# Supplementary Note: Side-chain requirements at a strand-and-loop face of a PEP-CTERM protein

The surface covered by the binder is a shallow face built from strand edges and the loops between them. Its middle is apolar, with aromatic and branched side chains set among glycines. Its rim is more polar, with asparagines, exposed backbone and acidic side chains. It belongs to a PEP-CTERM sorting domain-containing protein from Accumulibacter sp.; domains of this family carry a short C-terminal signal used in bacterial protein sorting. The binder is an 82-residue minibinder that meets this face mainly through its second helix, with support from two strands.

Every structure and every binding effect described here was calculated, not measured.

Target sequence: MHSFASHRSRQESHMKIKMRFVAALGAAATCAIAQAAPINQVAYASLTGTQVVTFDDVAGGAAPGTNYNGVFVSSGASFAERFAGQTNTPSGGFDVLSGAPTASLSLAVGAPNQNLNVFINAGSQVLTGLGPSGFPDFNAIGEGSFAVLFSTDQSEFGFQLVGGNAGSATIDFFRRDGSLIDRIVVGGLADAFYGFSRDGGTFDIAGISIFNDDGAGIGFDNLKHDVKSDGTVPEPGTLLLVGAALASLAGRRRFFPS

Starting binder sequence: EELEIDLSDKNVKVLVKIAGQFNVKAKQDGDIITITFDDFFEAIRFIKTLSRSSDDIRYKIISIEEFEDDEGKIKVRLKLKL

A model of the two together, with the target as the first chain:
Amino acid sequence: MHSFASHRSRQESHMKIKMRFVAALGAAATCAIAQAAPINQVAYASLTGTQVVTFDDVAGGAAPGTNYNGVFVSSGASFAERFAGQTNTPSGGFDVLSGAPTASLSLAVGAPNQNLNVFINAGSQVLTGLGPSGFPDFNAIGEGSFAVLFSTDQSEFGFQLVGGNAGSATIDFFRRDGSLIDRIVVGGLADAFYGFSRDGGTFDIAGISIFNDDGAGIGFDNLKHDVKSDGTVPEPGTLLLVGAALASLAGRRRFFPS
Amino acid sequence: EELEIDLSDKNVKVLVKIAGQFNVKAKQDGDIITITFDDFFEAIRFIKTLSRSSDDIRYKIISIEEFEDDEGKIKVRLKLKL
Repeated sequence: MHSFASHRSRQESHMKIKMRFVAALGAAATCAIAQAAPINQVAYASLTGTQVVTFDDVAGGAAPGTNYNGVFVSSGASFAERFAGQTNTPSGGFDVLSGAPTASLSLAVGAPNQNLNVFINAGSQVLTGLGPSGFPDFNAIGEGSFAVLFSTDQSEFGFQLVGGNAGSATIDFFRRDGSLIDRIVVGGLADAFYGFSRDGGTFDIAGISIFNDDGAGIGFDNLKHDVKSDGTVPEPGTLLLVGAALASLAGRRRFFPS
Repeated sequence: EELEIDLSDKNVKVLVKIAGQFNVKAKQDGDIITITFDDFFEAIRFIKTLSRSSDDIRYKIISIEEFEDDEGKIKVRLKLKL
């Protein structure tokens, strides 16, 4: 019963054993692939790194908070809507990222008022991506994507999610050369802590991008990672960064709470 | 002091229906509707549900503000003008 010998028969015409052998090898390969995920979702509490981004060191304030039209740095991590080379094609009001980042991973900001904001939610500063409705429209809050870029490679990442209402987030982990490590889709989003670790503990996570389809939009706090990052990453341009800082200061003066 | 909800108003009916879907209660004081939520994202979800309603509802968002309730919990108050 050598049915499909596949010419292992030549070596094993042989093949009936090798048919079983090939099937076993195929099954083993399938099992190995299923068990060897490049990024594993783990409990946030199991993460061992001491680096936490709380956004307490950047302007935020009462909702809708502070509008960031440029790259900003919080606790040594750098933030914008996406990575250069990714395309944002919004759907149903939500940012949807596609495509591969450029080699030498770098951040790309969103259109004006459609990048990021930070605001106080229940006493804590949170990060949200701004969707196409744009700041200061409350409909935009949490519908946008964000990307975080570290100056040093990481082996783990985690966050506290707020505003979860059974939707899904797509989380892409990238190496510094822009290659994808893994894509994780987390469904059933809740107000919870989420953790991720690199298989084998490899320090090759340079950045992460996240977009979602959760109906209320979502916010992020307590981003956890394991290697200190000092905020020295490629910038989209000094003029753009200065322009974003000036716009943020001007925006604060125009949004005085009454 | 809380005034009685005027269910004869079409806009109020839609608001009360959606508030029921969120397990929250709407309170009316004249043309101002006040709704309390547990956090900002729940209030935002409510607003998104209103803006996507097929009913021809008119409203203006007055404010969305955190406040501390009588038990010391941080809540969010949404005020709408019809």

In the starting design, the first reference, binder residues F40, F41, I44, R45, K48 and R52 lay along helix 2. F40 and F41 covered the apolar middle of the target, while K48 and R52 faced the target's E143. I64, E66 and I74, on the binder's strands, touched the target near F138 and A122. Each mutant below is compared with the reference current at that point.

## The apolar pocket of the strands

The first mutant carried the edit F41Y. In the reference, F41 sat in helix 2 and packed on the target's F119, N121, T128, V162, G163, G217, I218 and G219, the broadest contact in the design. The mutant was a poorer predicted binder, and the reference was kept. Y41 still packed on N121, V162, G163 and I218 and formed a hydrogen bond to the backbone of G219, but the binder shifted, and I44 lost its packing on I141. The likely reason is that tyrosine's polar hydroxyl suited this mostly apolar pocket poorly.

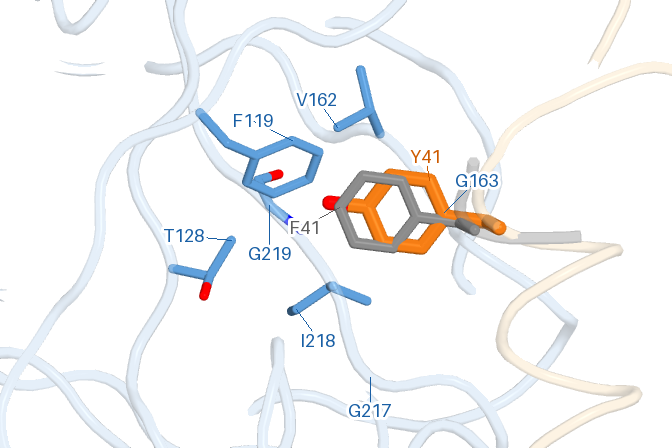
F41Y, with the old side chain in gray, the new one in orange and the target's F119, T128, V162, G163, G217, I218 and G219 in blue. Throughout, dashed lines are the polar contacts of just the one model drawn; the text goes by what most predictions agree on, which may be fewer bonds.

## The acidic rim around E143

The next mutant carried R52N, farther along helix 2, where R52 formed a salt bridge with the target's E143. Predicted binding was essentially unchanged, and the edit was not carried forward. N52 made no steady contact with the target, while R45 gained a hydrogen bond to the backbone of G163. K48 kept its own salt bridge with E143, which may be why losing the arginine's charge cost so little.

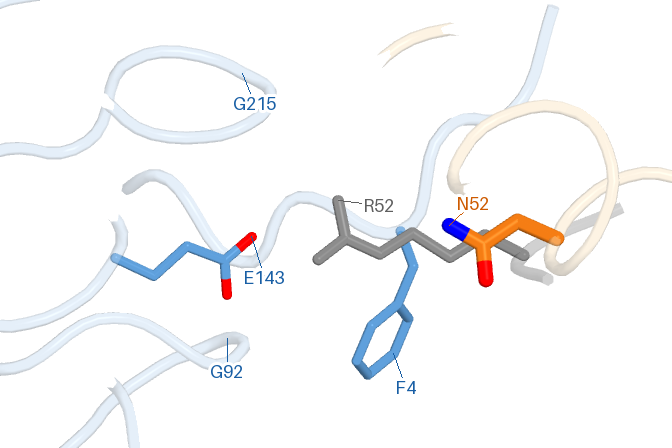
R52N beside the target's F4, G92, E143 and G215.

Two edits came together in the following mutant, K48R and R52S. K48 packed on the target's N139, E143 and A216, hydrogen-bonded to the backbone of N139 and A216, and formed a salt bridge with E143; R52 paired with E143 as well. The double mutant was disfavored by the calculation, and the reference stood. Its modelled pose was too uncertain to read contacts from, so the result has no structural explanation, and the two edits cannot be separated.

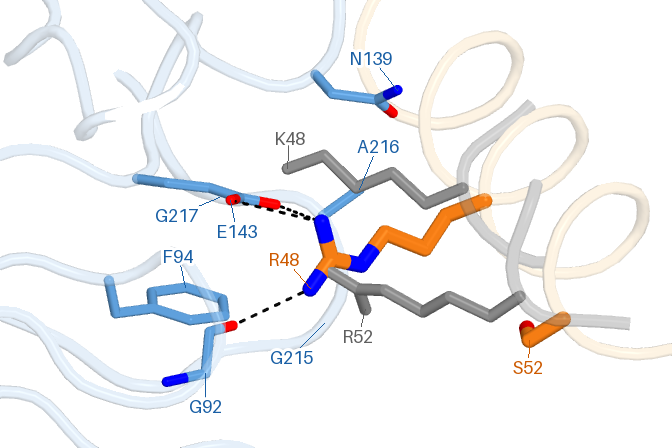
K48R and R52S near the target's G92, F94, N139, E143, G215, A216 and G217.

The pair I44V and R45K changed two neighbors in helix 2. I44 packed on the target's I141, and R45 packed on N165 and A216. Predicted binding was weaker, and neither edit was retained. K45 held the same two contacts as the arginine, whereas V44 lost I141 and only grazed F138 and A216. The smaller valine may therefore have left the apolar surface less well covered, although no single edit isolated its effect.

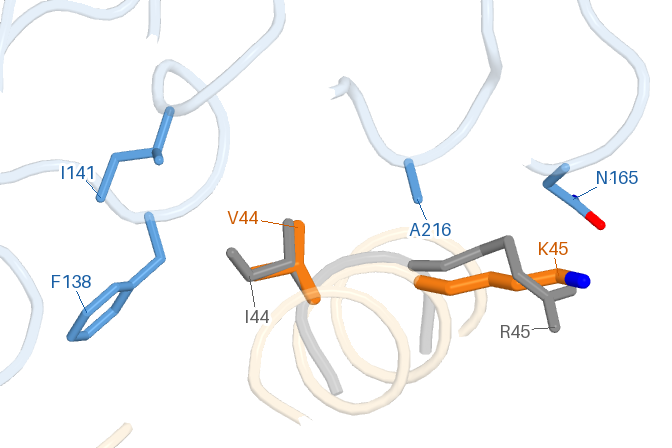
I44V and R45K beside the target's F138, I141, N165 and A216.

## The pocket and the rim, revisited

Position 41 was then changed to a branched aliphatic residue by F41I, again replacing the phenylalanine that spanned the pocket from F119 to G219. The predicted effect was negative, and F41 remained in the reference. I41 packed only on F119, N121 and V162, though its backbone gained a hydrogen bond to N121. Nearby, F40 moved from F138 to A62, and R45 lost its packing on N165. The smaller side chain probably filled the pocket less completely.

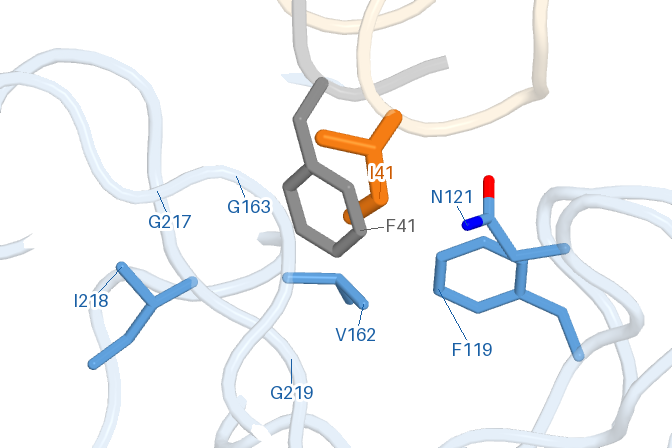
F41I in the pocket formed by the target's F119, N121, V162, G163, G217, I218 and G219.

In the K48F mutant, an aromatic ring replaced the lysine that bridged to E143 and hydrogen-bonded to the backbone of N139 and A216. This was a poorer predicted binder, and the lysine stayed. F48 packed on A216 alone. An uncharged, apolar ring could satisfy neither the acidic side chain nor the exposed backbone, which plausibly accounts for the loss.

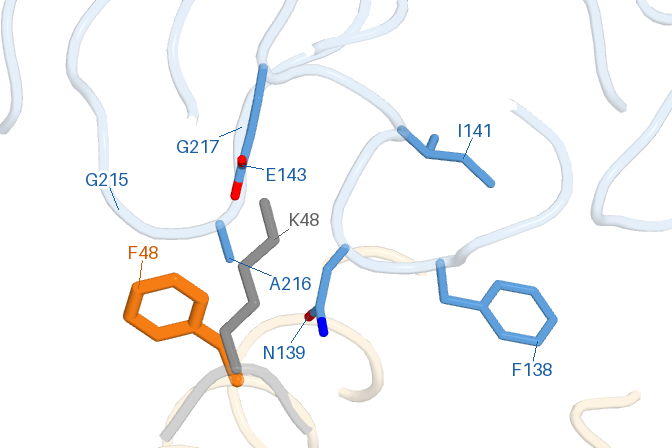
K48F near the target's F138, N139, I141, E143, G215, A216 and G217.

R45I and R52I were tried as a pair, replacing two arginines with isoleucine. R45 packed on the target's N165 and A216, and R52 formed its salt bridge with E143. The calculation disfavored the mutant, so both arginines were kept. I45 packed on the same residues as before, I52 made no steady contact, and I44 moved from I141 to F138. Removing two positive charges beside an acidic rim may have contributed, but the share of each edit is unknown.

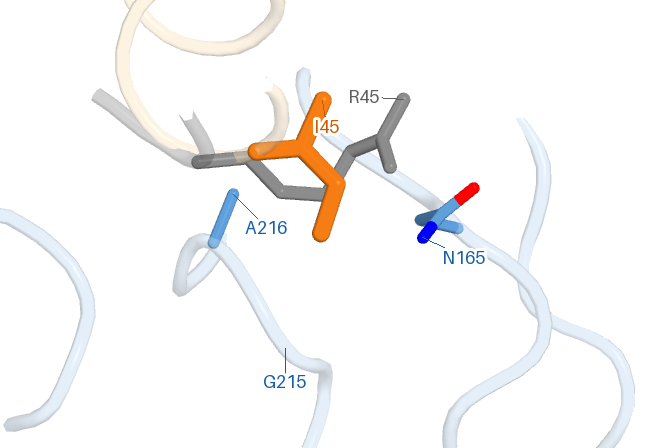
R45I beside the target's N165, G215 and A216.

Another double mutant combined K48Q with S51F. K48 had the contacts described above, while S51, one helix turn away, only brushed N139. Predicted binding was weaker than for the reference, which did not change. The model gave no pose firm enough to interpret. Glutamine's lack of charge would remove the salt bridge with E143, a plausible cost, but the added phenylalanine may also have mattered.

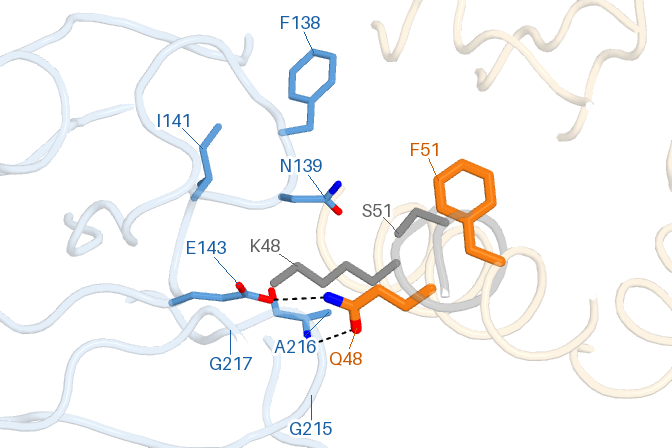
K48Q and S51F near the target's F138, N139, I141, E143, G215, A216 and G217.

The single edit K48E reversed the charge at the same position, putting glutamate where lysine had paired with E143. The predicted effect was strongly negative, and K48 was kept. No reliable contacts could be assigned to E48. Still, two negative charges close together would be expected to repel, and this is the simplest explanation.

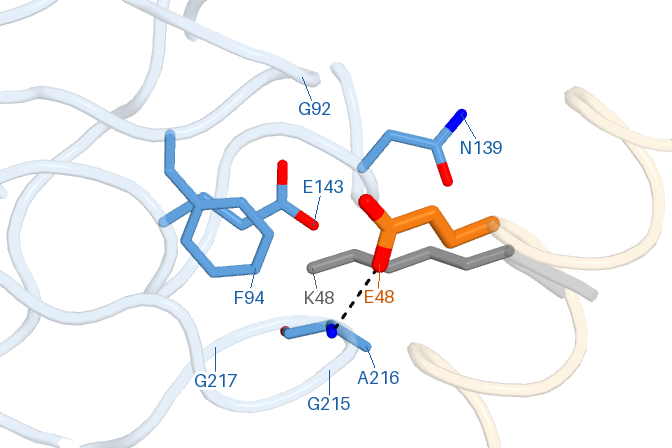
K48E near the target's G92, F94, N139, E143, G215, A216 and G217.

## The loop beside N165 and A216

The edit R45Y placed an aromatic residue where R45 had packed on the target's N165 and A216. This mutant was a better predicted binder and became the new reference. Y45 kept both contacts and added G215. Elsewhere, I44 gained packing on F138 and S51 a hydrogen bond to N139, while the backbone of F40 lost its hydrogen bond to N121 and K48 its packing on A216. Tyrosine's broad aromatic face probably suited these small loop residues, with its hydroxyl tolerated at the polar edge.

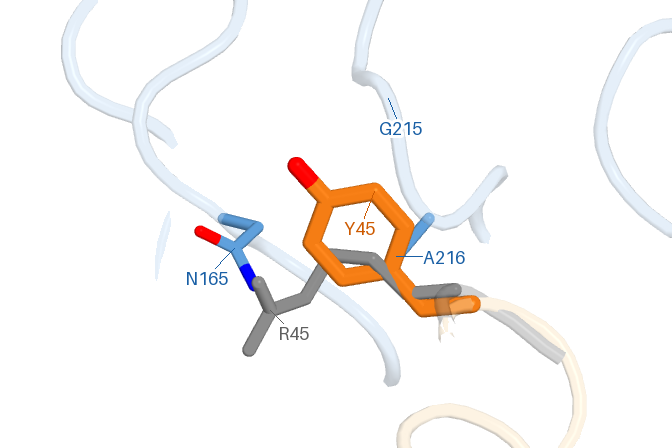
R45Y beside the target's N165, G215 and A216.

## The N121 edge and the neighboring pocket

With Y45 in place, F41L was combined with I74L. F41 still packed across the pocket, from F119 to G219, and I74, on strand 4, barely reached A122. The calculation found no real difference, and the reference was left as it was. L41 packed on F119, N121 and V162, with a backbone hydrogen bond to N121, and L74 lightly touched A122 and G123. These were the same contacts at position 41 that the isoleucine had made at a cost, so contacts alone do not explain why this pair was neutral.

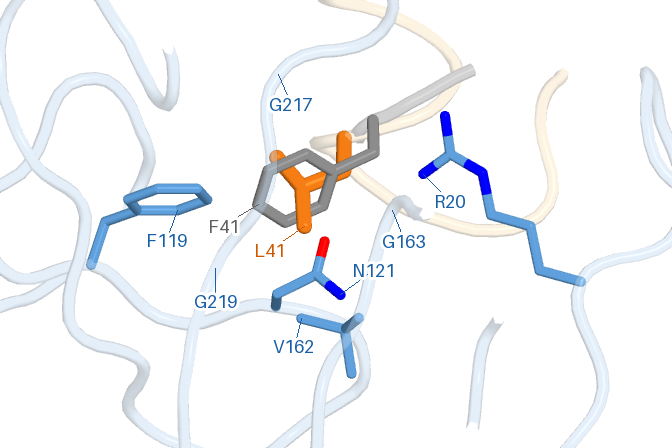
F41L near the target's R20, F119, N121, V162, G163, G217 and G219.

The edit F40S replaced a large aromatic residue at the start of helix 2, where F40 packed on the target's A63 and F119, with a small polar one. Predicted binding was much stronger, and S40 entered the reference. The serine still packed on F119, its side chain hydrogen-bonded to the backbone of I120, and the backbones of both S40 and M41's predecessor, F41, hydrogen-bonded to N121. A small polar side chain probably fitted this edge, with its exposed backbone, better than a bulky apolar ring.

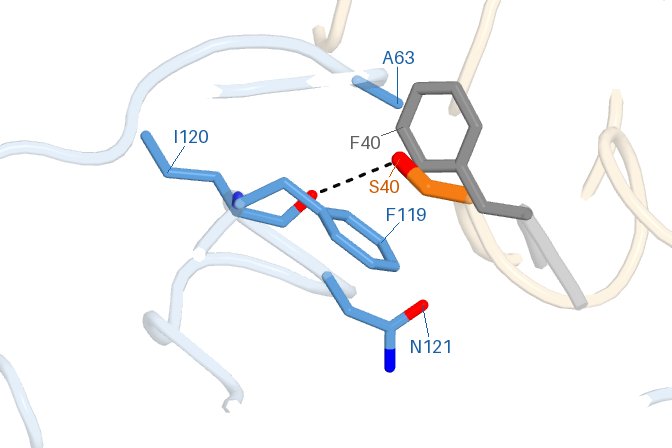
F40S at the edge formed by the target's A63, F119, I120 and N121.

T34S and F41M were introduced together. T34, on strand 2, made no steady contact with the target; F41 packed on F119, N121, T128, V162, G163, I218 and G219, and its backbone hydrogen-bonded to N121. The double mutant was favored by the calculation and became the reference. S34 also made no steady contact. M41 packed on F119, V162, G163 and I218 and kept the backbone hydrogen bond, while S40 gained further hydrogen bonding with N121. Methionine's apolar side chain suits the pocket, but the gain cannot be assigned to it with certainty.

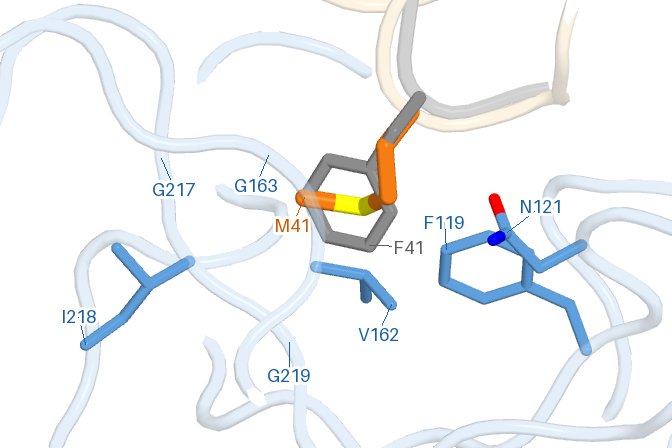
F41M in the pocket formed by the target's F119, N121, V162, G163, G217, I218 and G219.

S40N then tested a larger polar residue at the N121 edge. S40 packed on F119 and N121, and its side chain hydrogen-bonded to the backbone of I120 and N121. The mutant was a poorer predicted binder, and the serine was retained. N40 added packing on A63 and kept the hydrogen bond to the backbone of I120, but lost the one to the backbone of N121. The bulkier side chain probably fitted this tight edge less well.

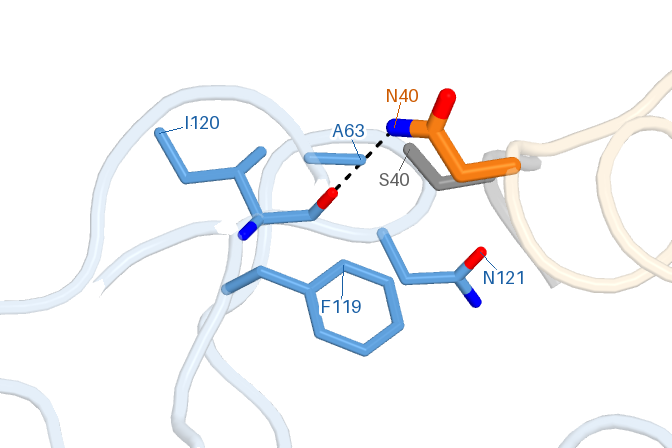
S40N beside the target's A63, F119, I120 and N121.

## Helix 1, helix 2 and the outer loops

G20N changed a residue in helix 1 that had no steady contact with the target. The calculation showed no appreciable change, and G20 stayed. N20 made no steady contact either, in keeping with a position outside the interface.

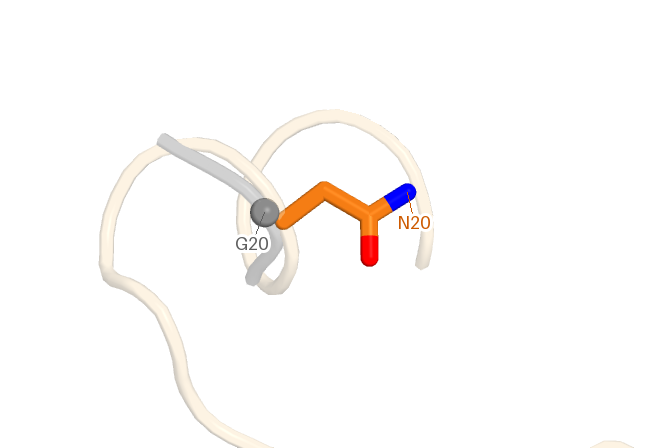
G20N, with no target residue close enough to be drawn.

M41L and K48T altered two interface positions at once. M41 packed on the target's F119, V162, G163 and I218; K48 packed on F138, N139 and A216, hydrogen-bonded to the backbone of I141 and A216, and bridged to E143. Predicted binding was far weaker, and the reference was unchanged. The pose was too uncertain to assign contacts. Threonine is short and uncharged, so losing the salt bridge with E143 is a likely contributor, but the edits were not separated.

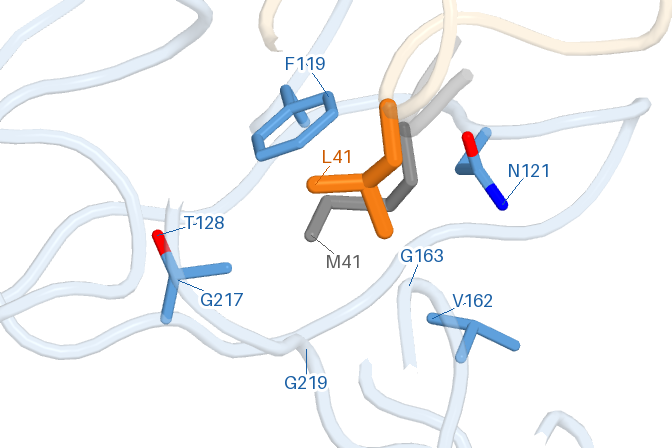
M41L near the target's F119, N121, T128, V162, G163, G217 and G219.

D38K and E42D were also paired. D38, in the loop before helix 2, barely touched A122, and E42 had no steady contact. The mutant was predicted to bind about as well as the reference, and neither edit was adopted. K38 formed a salt bridge with the target's D191, as its opposite charge would allow, and D39 gained a hydrogen bond to N121; D42 remained without steady contact. The contacts do not show why these additions brought no predicted gain.

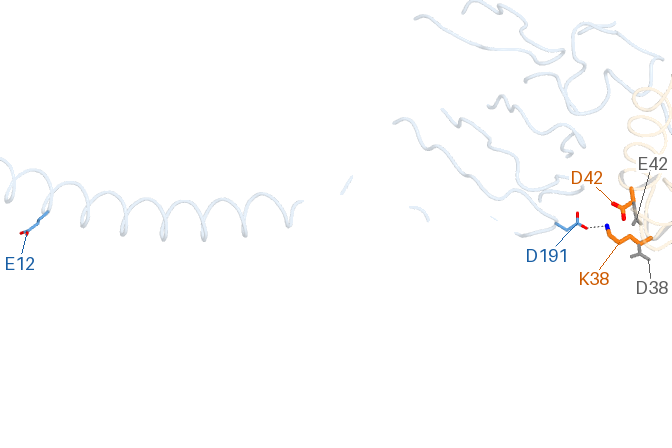
D38K and E42D, with the target's E12 and D191.

R58K exchanged one positively charged residue for another in a binder loop where R58 had no steady contact. The predicted effect was negligible, and R58 was kept. K58 was equally free of the target, and with charge also conserved, little change would be expected.

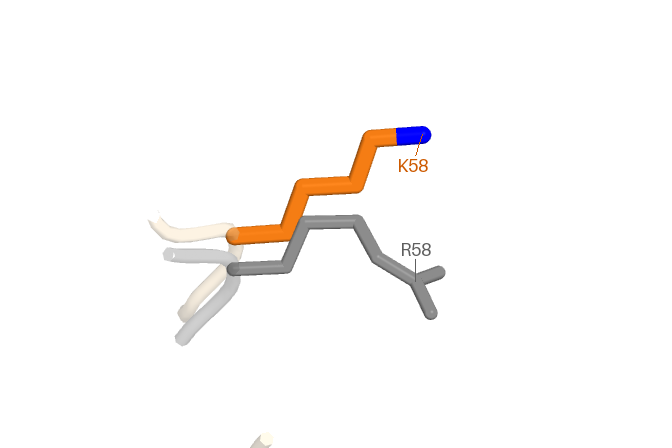
R58K, with no target residue close enough to be drawn.

## The final interface and what this target wants

The best design overall was the reference established by T34S and F41M, which also carried R45Y and F40S. It was a far better predicted binder than the starting design.

Final binder sequence: EELEIDLSDKNVKVLVKIAGQFNVKAKQDGDIISITFDDSMEAIYFIKTLSRSSDDIRYKIISIEEFEDDEGKIKVRLKLKL

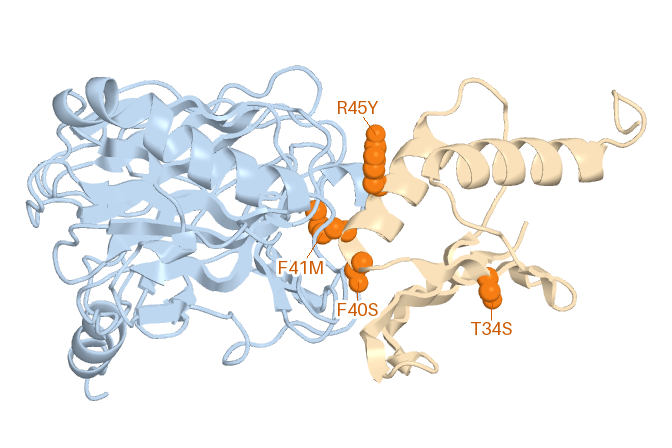
The whole final complex, with the target in pale blue, the binder in pale orange and the side chains that differ from the start as orange spheres.

Taken together, the predictions favor a binder helix with an apolar center and polar contacts on either side. At position 41, they favor an apolar side chain facing F119, V162, G163 and I218. Methionine was part of a favorable pair, while tyrosine and isoleucine were disfavored as single edits. Leucine remains unresolved, since it was tested only alongside other changes.

At position 40, a small polar residue is favored: serine, able to hydrogen-bond to the backbone of I120 and N121, did better than either phenylalanine or the larger asparagine. At position 45, tyrosine is favored over arginine against N165, G215 and A216. Isoleucine at 44 packs on F119, F138 and I141 in the final model; valine fared worse there, but only in company with R45K.

Position 48 calls for lysine, which reaches both E143 and nearby backbone. Phenylalanine and especially glutamate were disfavored on their own, and arginine, glutamine and threonine appeared only in unfavorable pairs. R52 also faces E143, yet R52N was neutral in the starting design, so this second positive charge seems less critical.

The predictions therefore advise against negative charge facing E143, bulk at the N121 edge, and a polar hydroxyl in the central pocket. Adding a salt bridge to D191 brought no predicted gain, and edits at positions 20 and 58, away from the target, had little effect.